# Nanobody design against a DUF4102 domain

The surface our nanobody covers belongs to a DUF4102 domain-containing protein from Gammaproteobacteria. It spans an exposed strand, nearby loops and a helix, with hydrophobic side chains bordered by charged ones. All structures and binding outcomes here are computational estimates, and none has been measured.

Target sequence: MAIQAKPLTNTEVKAAKATDKELSLHDGGGLLLFVKPSGTKTWRFRYYKTTTKKRAMMAFGAYPAVSLADARRMRDETRQLLANGIDPLINRENEHQQGDGRRQRKRATSD

Starting nanobody: QVQLVETGGGLVQPGGSLKLSCAASGSISSIINMGWYRQAPGKQRELVATMFLGLAIISEDSVKGRFTISRDNAKNTVYLQMNSLKPEDTAVYYCNAFDSYYDGEQYWGQGTQVTVSS

Structure prediction before any mutation:
Amino acid sequence: MAIQAKPLTNTEVKAAKATDKELSLHDGGGLLLFVKPSGTKTWRFRYYKTTTKKRAMMAFGAYPAVSLADARRMRDETRQLLANGIDPLINRENEHQQGDGRRQRKRATSD
Amino acid sequence: QVQLVETGGGLVQPGGSLKLSCAASGSISSIINMGWYRQAPGKQRELVATMFLGLAIISEDSVKGRFTISRDNAKNTVYLQMNSLKPEDTAVYYCNAFDSYYDGEQYWGQGTQVTVSS
Repeated sequence: MAIQAKPLTNTEVKAAKATDKELSLHDGGGLLLFVKPSGTKTWRFRYYKTTTKKRAMMAFGAYPAVSLADARRMRDETRQLLANGIDPLINRENEHQQGDGRRQRKRATSD
Repeated sequence: QVQLVETGGGLVQPGGSLKLSCAASGSISSIINMGWYRQAPGKQRELVATMFLGLAIISEDSVKGRFTISRDNAKNTVYLQMNSLKPEDTAVYYCNAFDSYYDGEQYWGQGTQVTVSS
């Protein structure tokens, strides 16, 4: 048997609690449940950008509104995009020059 | 700073149809996950449908084939077409936008009541 943990169950997801620091539970394929001490549970997806090969992370939604089954569907759809060479968050807001995004936001609020 | 405005709720007879609209404004450039949740009295809020990465995801078998989600990117508006409505679809329907880039911001509309009653 591999030493890797098995995929999550609905029972594990419902019962998950963090105490002093954040907890990450992994379902496999890049999907994880991020649990804060406050009790907030958020589905996250870890992947490598197809263009740069750098690690990236994106959020899918919050549990329980987004179920384990829904989160798995979102993971699988995202993995299909990646397999086709498509990065899910390509250049939407801050890819070019992080300062430009900050300057633009400043201009919008000052006038 | 994302504002969501829902319209289109109301009272309808079983078998009827409604189309909900949710227009987004403000800092929406990293909002790639917009959709609809519903909450019946005494129940937890549940995902109904969402446009995720340009893909339509319908959450539950009970609404599959009856509800359709679409998005007009030019208007930053997501629509939920609800057909063949049943009394169990009665709920407050909330528009939701989730900032997928930073895992930090989740935005909700005020909700629109959908009541299916004979």

Numbering runs sequentially along each chain, without an antibody scheme. Initially, binder CDR2 lies against target M58, F60, M74 and L81, CDR3 follows the strand at target A59 to G61, and the framework meets target A65 and D70. Each round makes replacements in the template, the best design so far, and is judged against it.

## Round 1: I32D

I32D in CDR1 is predicted to boost binding. The isoleucine packs against target L89, whereas the aspartate forms a salt bridge with target R92. The pose shifts, and the backbone of binder S30 also bonds to that arginine. Charge pairing apparently suits this edge, and D32 enters the template.

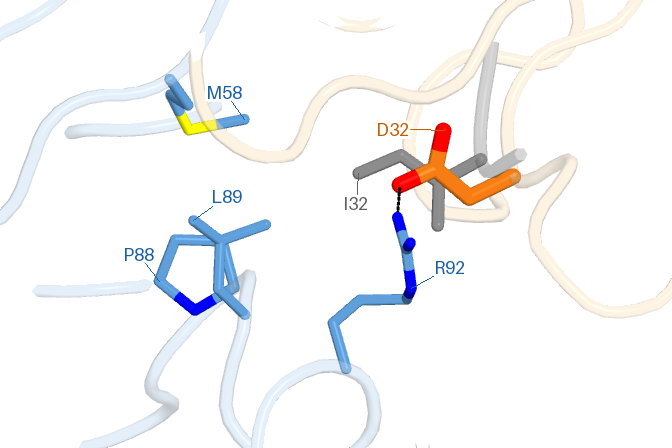
I32D near target L89 and R92, with the old side chain gray, the new one orange and target residues blue. Dashes in these pictures mark polar contacts in a single prediction; a bond that most other predictions lack is treated as absent in the text.

## Round 2: D32A, S100D, Q106E

Together, D32A, S100D and Q106E are strongly disfavored by the calculation. No reliable pose emerges, so the new contacts are unknown. Alanine cannot keep the bridge to target R92, and aspartate puts a charge where binder S100 hydrogen-bonds to the backbone of target A59. Either could matter; binder Q106 only grazes the target.

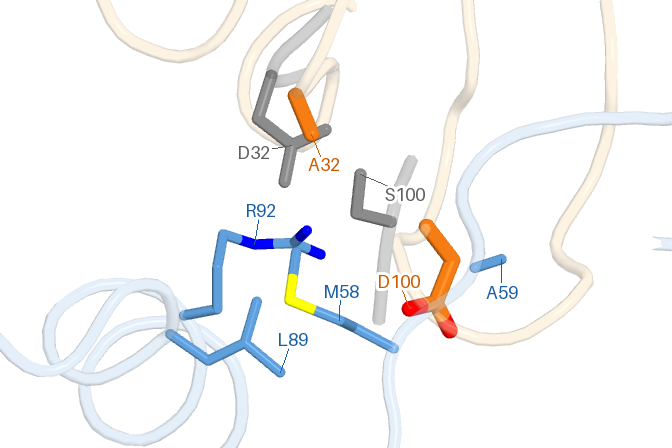
S100D and D32A, laid onto the earlier pose, near target M58, A59, L89 and R92.

## Round 3: I31Y

With I31Y in CDR1, the model expects much higher affinity. Isoleucine has no lasting contact, but tyrosine packs against target N91, R92 and E95, its broad ring plausibly suiting these long polar side chains. As the pose shifts, binder S29 bonds to target E95, and binder D32 trades target R92 for R102. Y31 is carried forward.

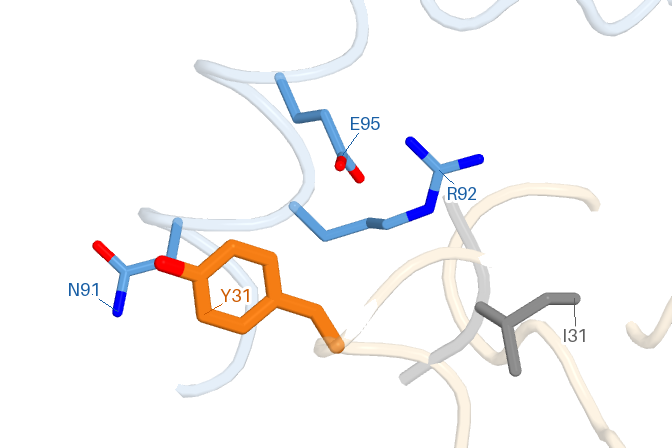
I31Y beside target N91, R92 and E95, with the old binder laid onto the new pose.

## Round 4: D99Q

D99Q in CDR3 is predicted to diminish binding. Aspartate forms salt bridges with target R92 and R102, while neutral glutamine merely brushes R92. Binder D32 switches back to that arginine, apparently without making up for the lost charge. The template keeps D99.

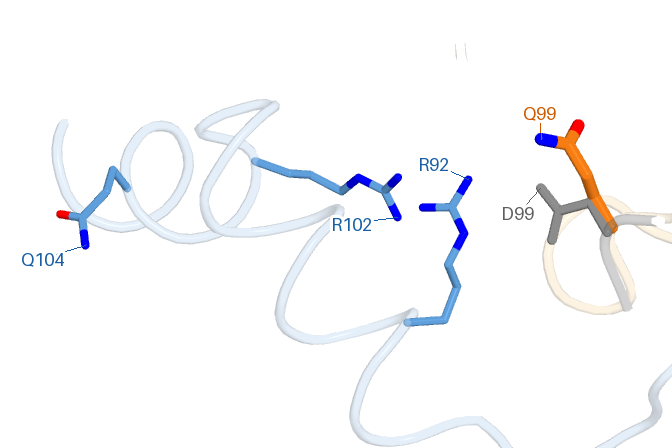
D99Q near target R92 and R102.

## Round 5: Y101R

The model finds Y101R far less likely to bind. This CDR3 tyrosine rests against target L89, R92, E93 and H96; arginine retains only L89. The pose moves and several CDR1 bonds break. Losing the ring and adding positive charge near target R92 may both contribute.

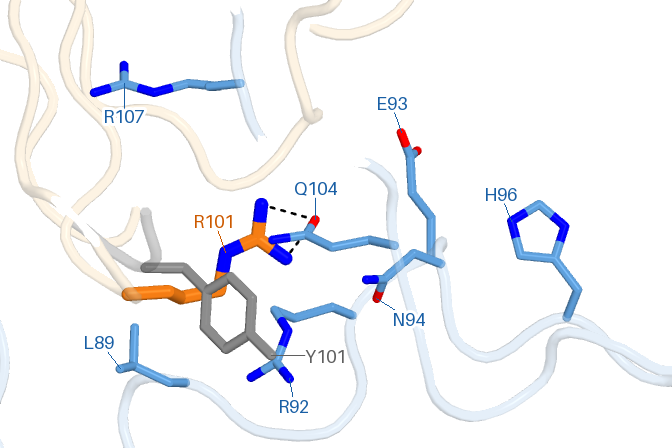
Y101R among target L89, R92, E93 and H96.

## Round 6: D99E, Y102Q, D103E

The CDR3 combination D99E, Y102Q and D103E is expected to reduce affinity. Binder E99 bridges to target R92 but no longer to R102. Binder Q102 gives up the tyrosine's packing and its hydrogen bond to target H96, and binder E103 loses the bridge to target R44. These losses cannot be weighed separately.

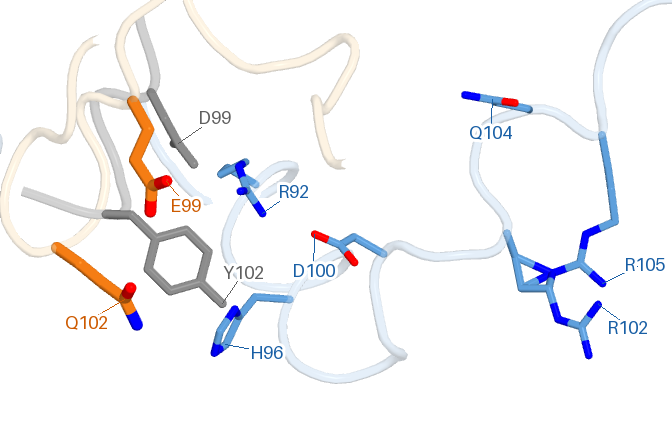
Y102Q and D99E near target R92, H96 and R102.

## Round 7: S29T

S29T in CDR1 is predicted to bind more weakly. Threonine preserves the hydrogen bond to target E95 and adds packing there, but binder D32 loses its bridge to target R102. The local contacts alone do not explain the decline.

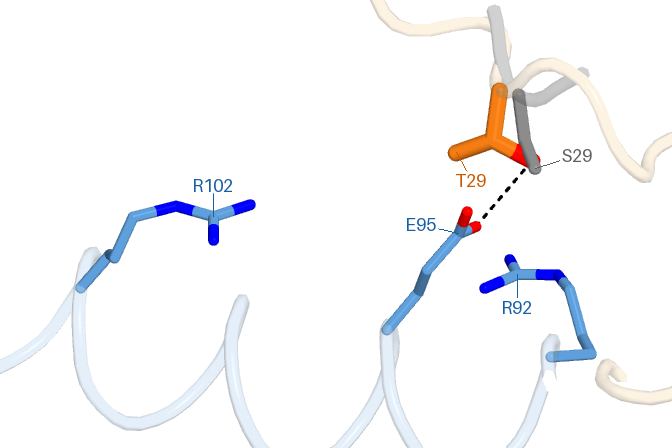
S29T near target R92, E95 and R102.

## Round 8: G104R

The calculation heavily disfavors G104R in CDR3. Glycine just grazes target A59, and arginine finds no stable partner. Packing disappears between binder Q44 and target P64, and between binder S100 and target M58. Perhaps the loop needs glycine's flexibility.

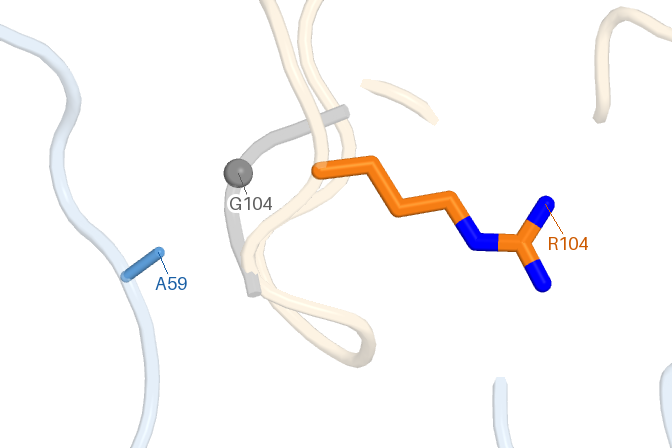
G104R beside target A59.

## Round 9: I28M, S29R, S100R

Combining I28M, S29R and S100R is predicted to diminish binding sharply. Neither new CDR1 residue holds the target, so the bond to target E95 is gone. Binder R100 keeps the backbone pairing with target A59 and reaches target L89, but lacks serine's additional hydrogen bond. In the shifted pose, binder Y31 leaves target N91 and R92. No single cause is isolated.

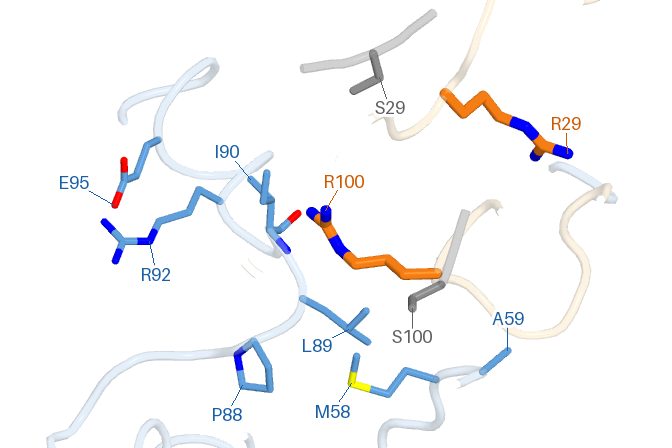
S100R and S29R near target M58, A59, L89 and E95.

## Round 10: F98H, Y102G, D103E

F98H, Y102G and D103E, all in CDR3, are together expected to enhance affinity. Histidine covers target A59, F60 and G61 as phenylalanine does. Glycine surrenders the contacts with target R92 and H96, and glutamate keeps the bridge to target R44, unlike in round 6. The contacts do not explain the gain or assign credit. All three join the template.

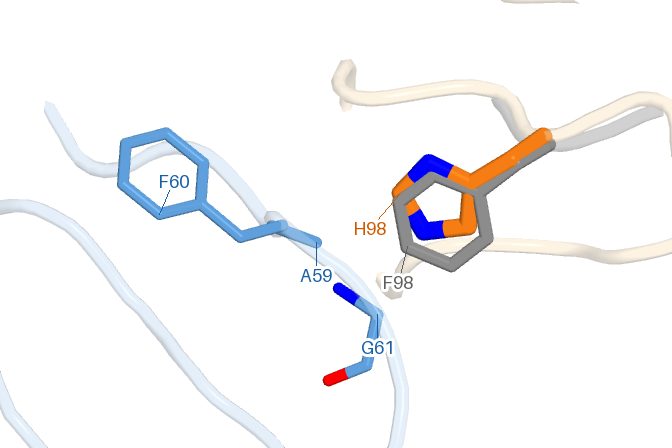
F98H against target A59, F60 and G61.

## Round 11: L55R, A56E, S100V

With L55R, A56E and S100V, the design is much less likely to bind, by the model. In CDR2, R55 adds a salt bridge to target E77 and a hydrogen bond to target Q80, while position 56 still only skims target R73. Binder V100 retains backbone pairing with target A59 but has no hydroxyl for the second bond. Bonds to target E95 and D70 also vanish, possibly outweighing the new ones.

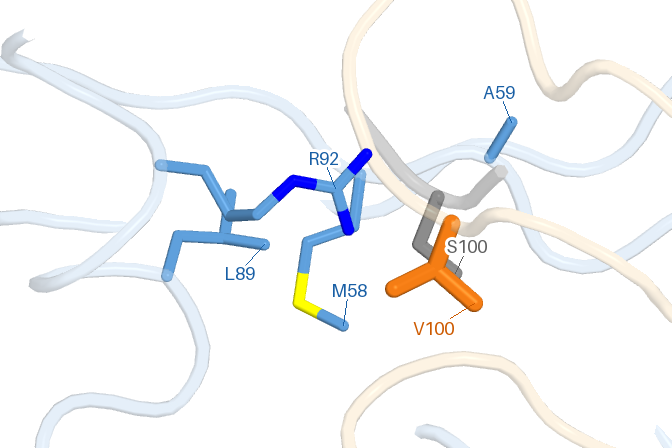
S100V near target M58 and A59.

## Round 12: Y31F, I57K, D99N

The set Y31F, I57K and D99N is predicted to bind far more weakly. All three positions disengage as the pose shifts: binder 31 from target N91, R92 and E95, binder 57 from target R73 and M74, and binder 99 from its bridge to target R92. Lysine may be a poor neighbor for arginine and methionine, but the effects are entangled.

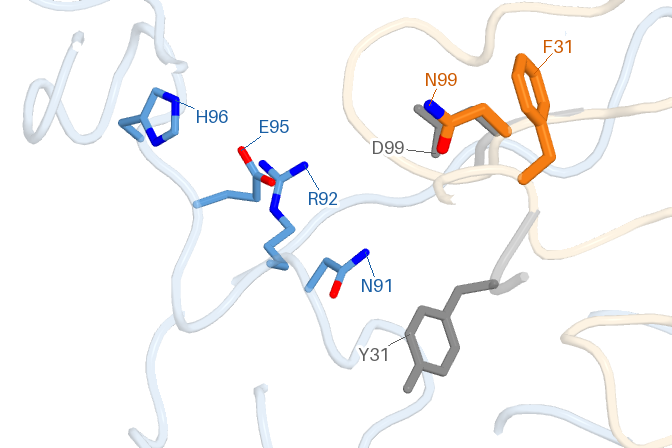
D99N and Y31F near target N91, R92 and E95.

## Round 13: Y31F, L55I, S59P

A large drop in affinity is expected from Y31F, L55I and S59P. Binder F31 scarcely reaches target R92, while binder I55 packs on target E77 as leucine does. Proline cannot make serine's hydrogen bond to target D70, and the backbone bond between binder L47 and target A65 also disappears. Both ends of the interface seem to loosen.

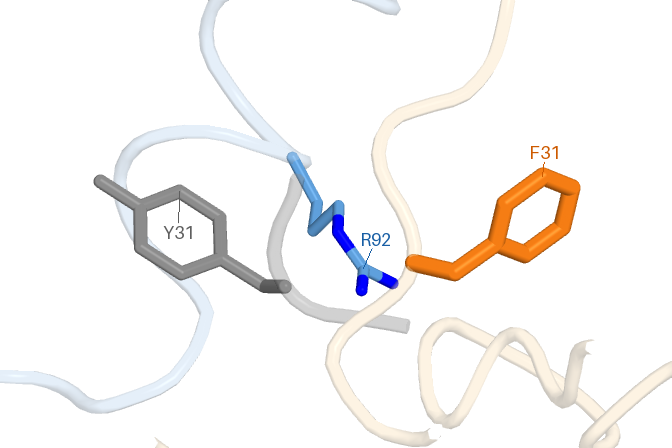
Y31F near target R92, with the old binder laid onto the new pose.

## Round 14: Y31I

The reversion Y31I is strongly disfavored by the calculation. Packing against target N91, R92 and E95 disappears, along with the bonds from binder S29 to target E95 and binder E103 to target R44. Binder D32 regains target R92, seemingly a poor substitute for the tyrosine.

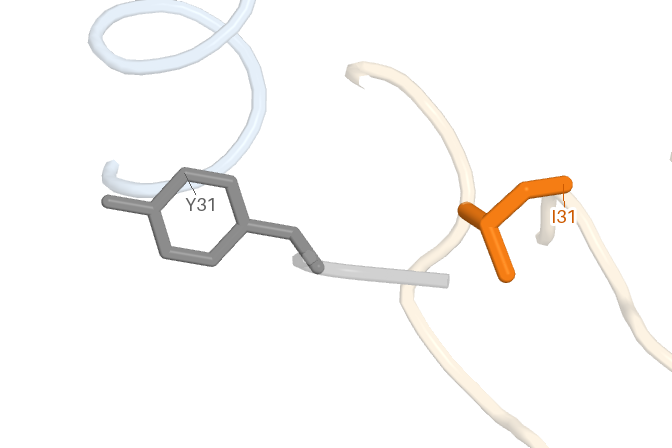
Y31I, with the old binder laid onto the new pose and no target residue close enough to draw.

## Round 15: Y31F

On its own, Y31F is predicted to diminish binding. Phenylalanine keeps the ring yet loses the packing on target N91, R92 and E95, and binder S59 lets go of target D70. Tyrosine's hydroxyl therefore seems to matter, perhaps by suiting these polar surroundings, although no specific hydrogen bond is evident.

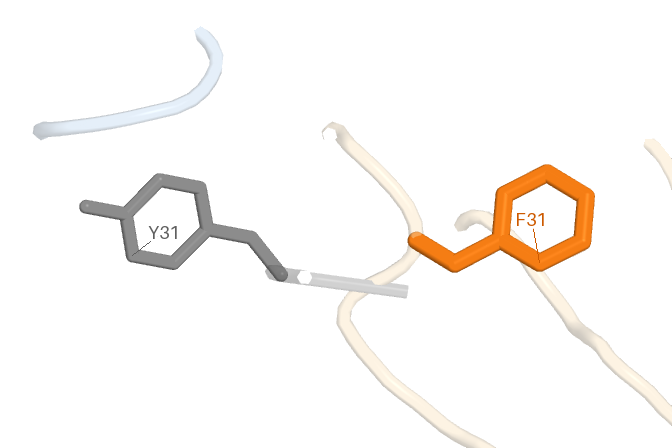
Y31F, with the old binder laid onto the new pose and no target residue within drawing range.

## Round 16: S59V

S59V in CDR2 makes binding far less likely in the model. Serine hydrogen-bonds to target D70; with valine, no dependable pose is found. As with proline in round 13, the hydroxyl is missing, suggesting that this acid needs a polar partner.

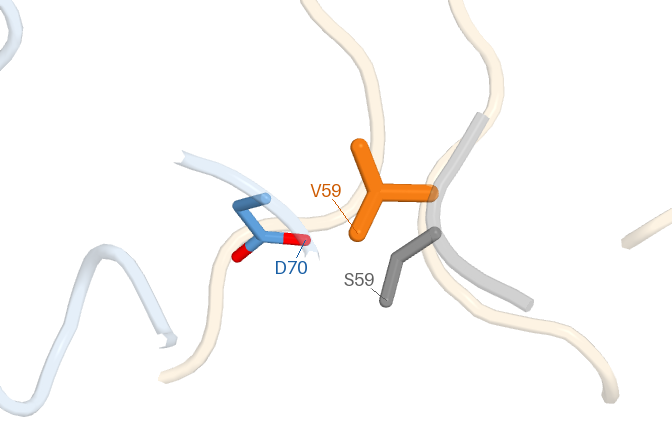
S59V beside target D70.

## What the predictions favor

The best design is the template from round 10, carrying I31Y, I32D, F98H, Y102G and D103E. It has a confidently modelled interface and is predicted to bind much more tightly than the starting nanobody.

Final nanobody: QVQLVETGGGLVQPGGSLKLSCAASGSISSYDNMGWYRQAPGKQRELVATMFLGLAIISEDSVKGRFTISRDNAKNTVYLQMNSLKPEDTAVYYCNAHDSYGEGEQYWGQGTQVTVSS

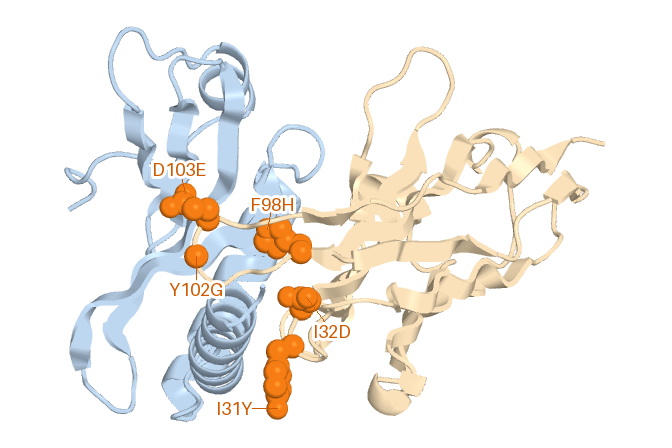
The final complex, with the target pale blue, the binder pale orange and side chains that differ from the start as orange spheres.

The predictions favor tyrosines at binder 31 and 101 against the target helix around R92, aspartate at binder 99 to pair with that arginine, and an acid at binder 103 for target R44. Binder D32 helps when introduced, but is not among the final contacts.

Small hydroxyl side chains suit binder 29, 59 and 100, whose serines bond to target E95, D70 and the A59 backbone, though position 100 is never varied alone. Binder F52, L53 and I57 supply hydrophobic cover for target M58, F60, M74 and L81, while binder H98 lies along the strand and the framework holds target A65.

The calculations argue against arginine at binder 101 or 104, neutralizing binder D99, and even conservative replacements such as Y31F and S29T. Above all, they favor keeping the tyrosines and the serine that meets target D70.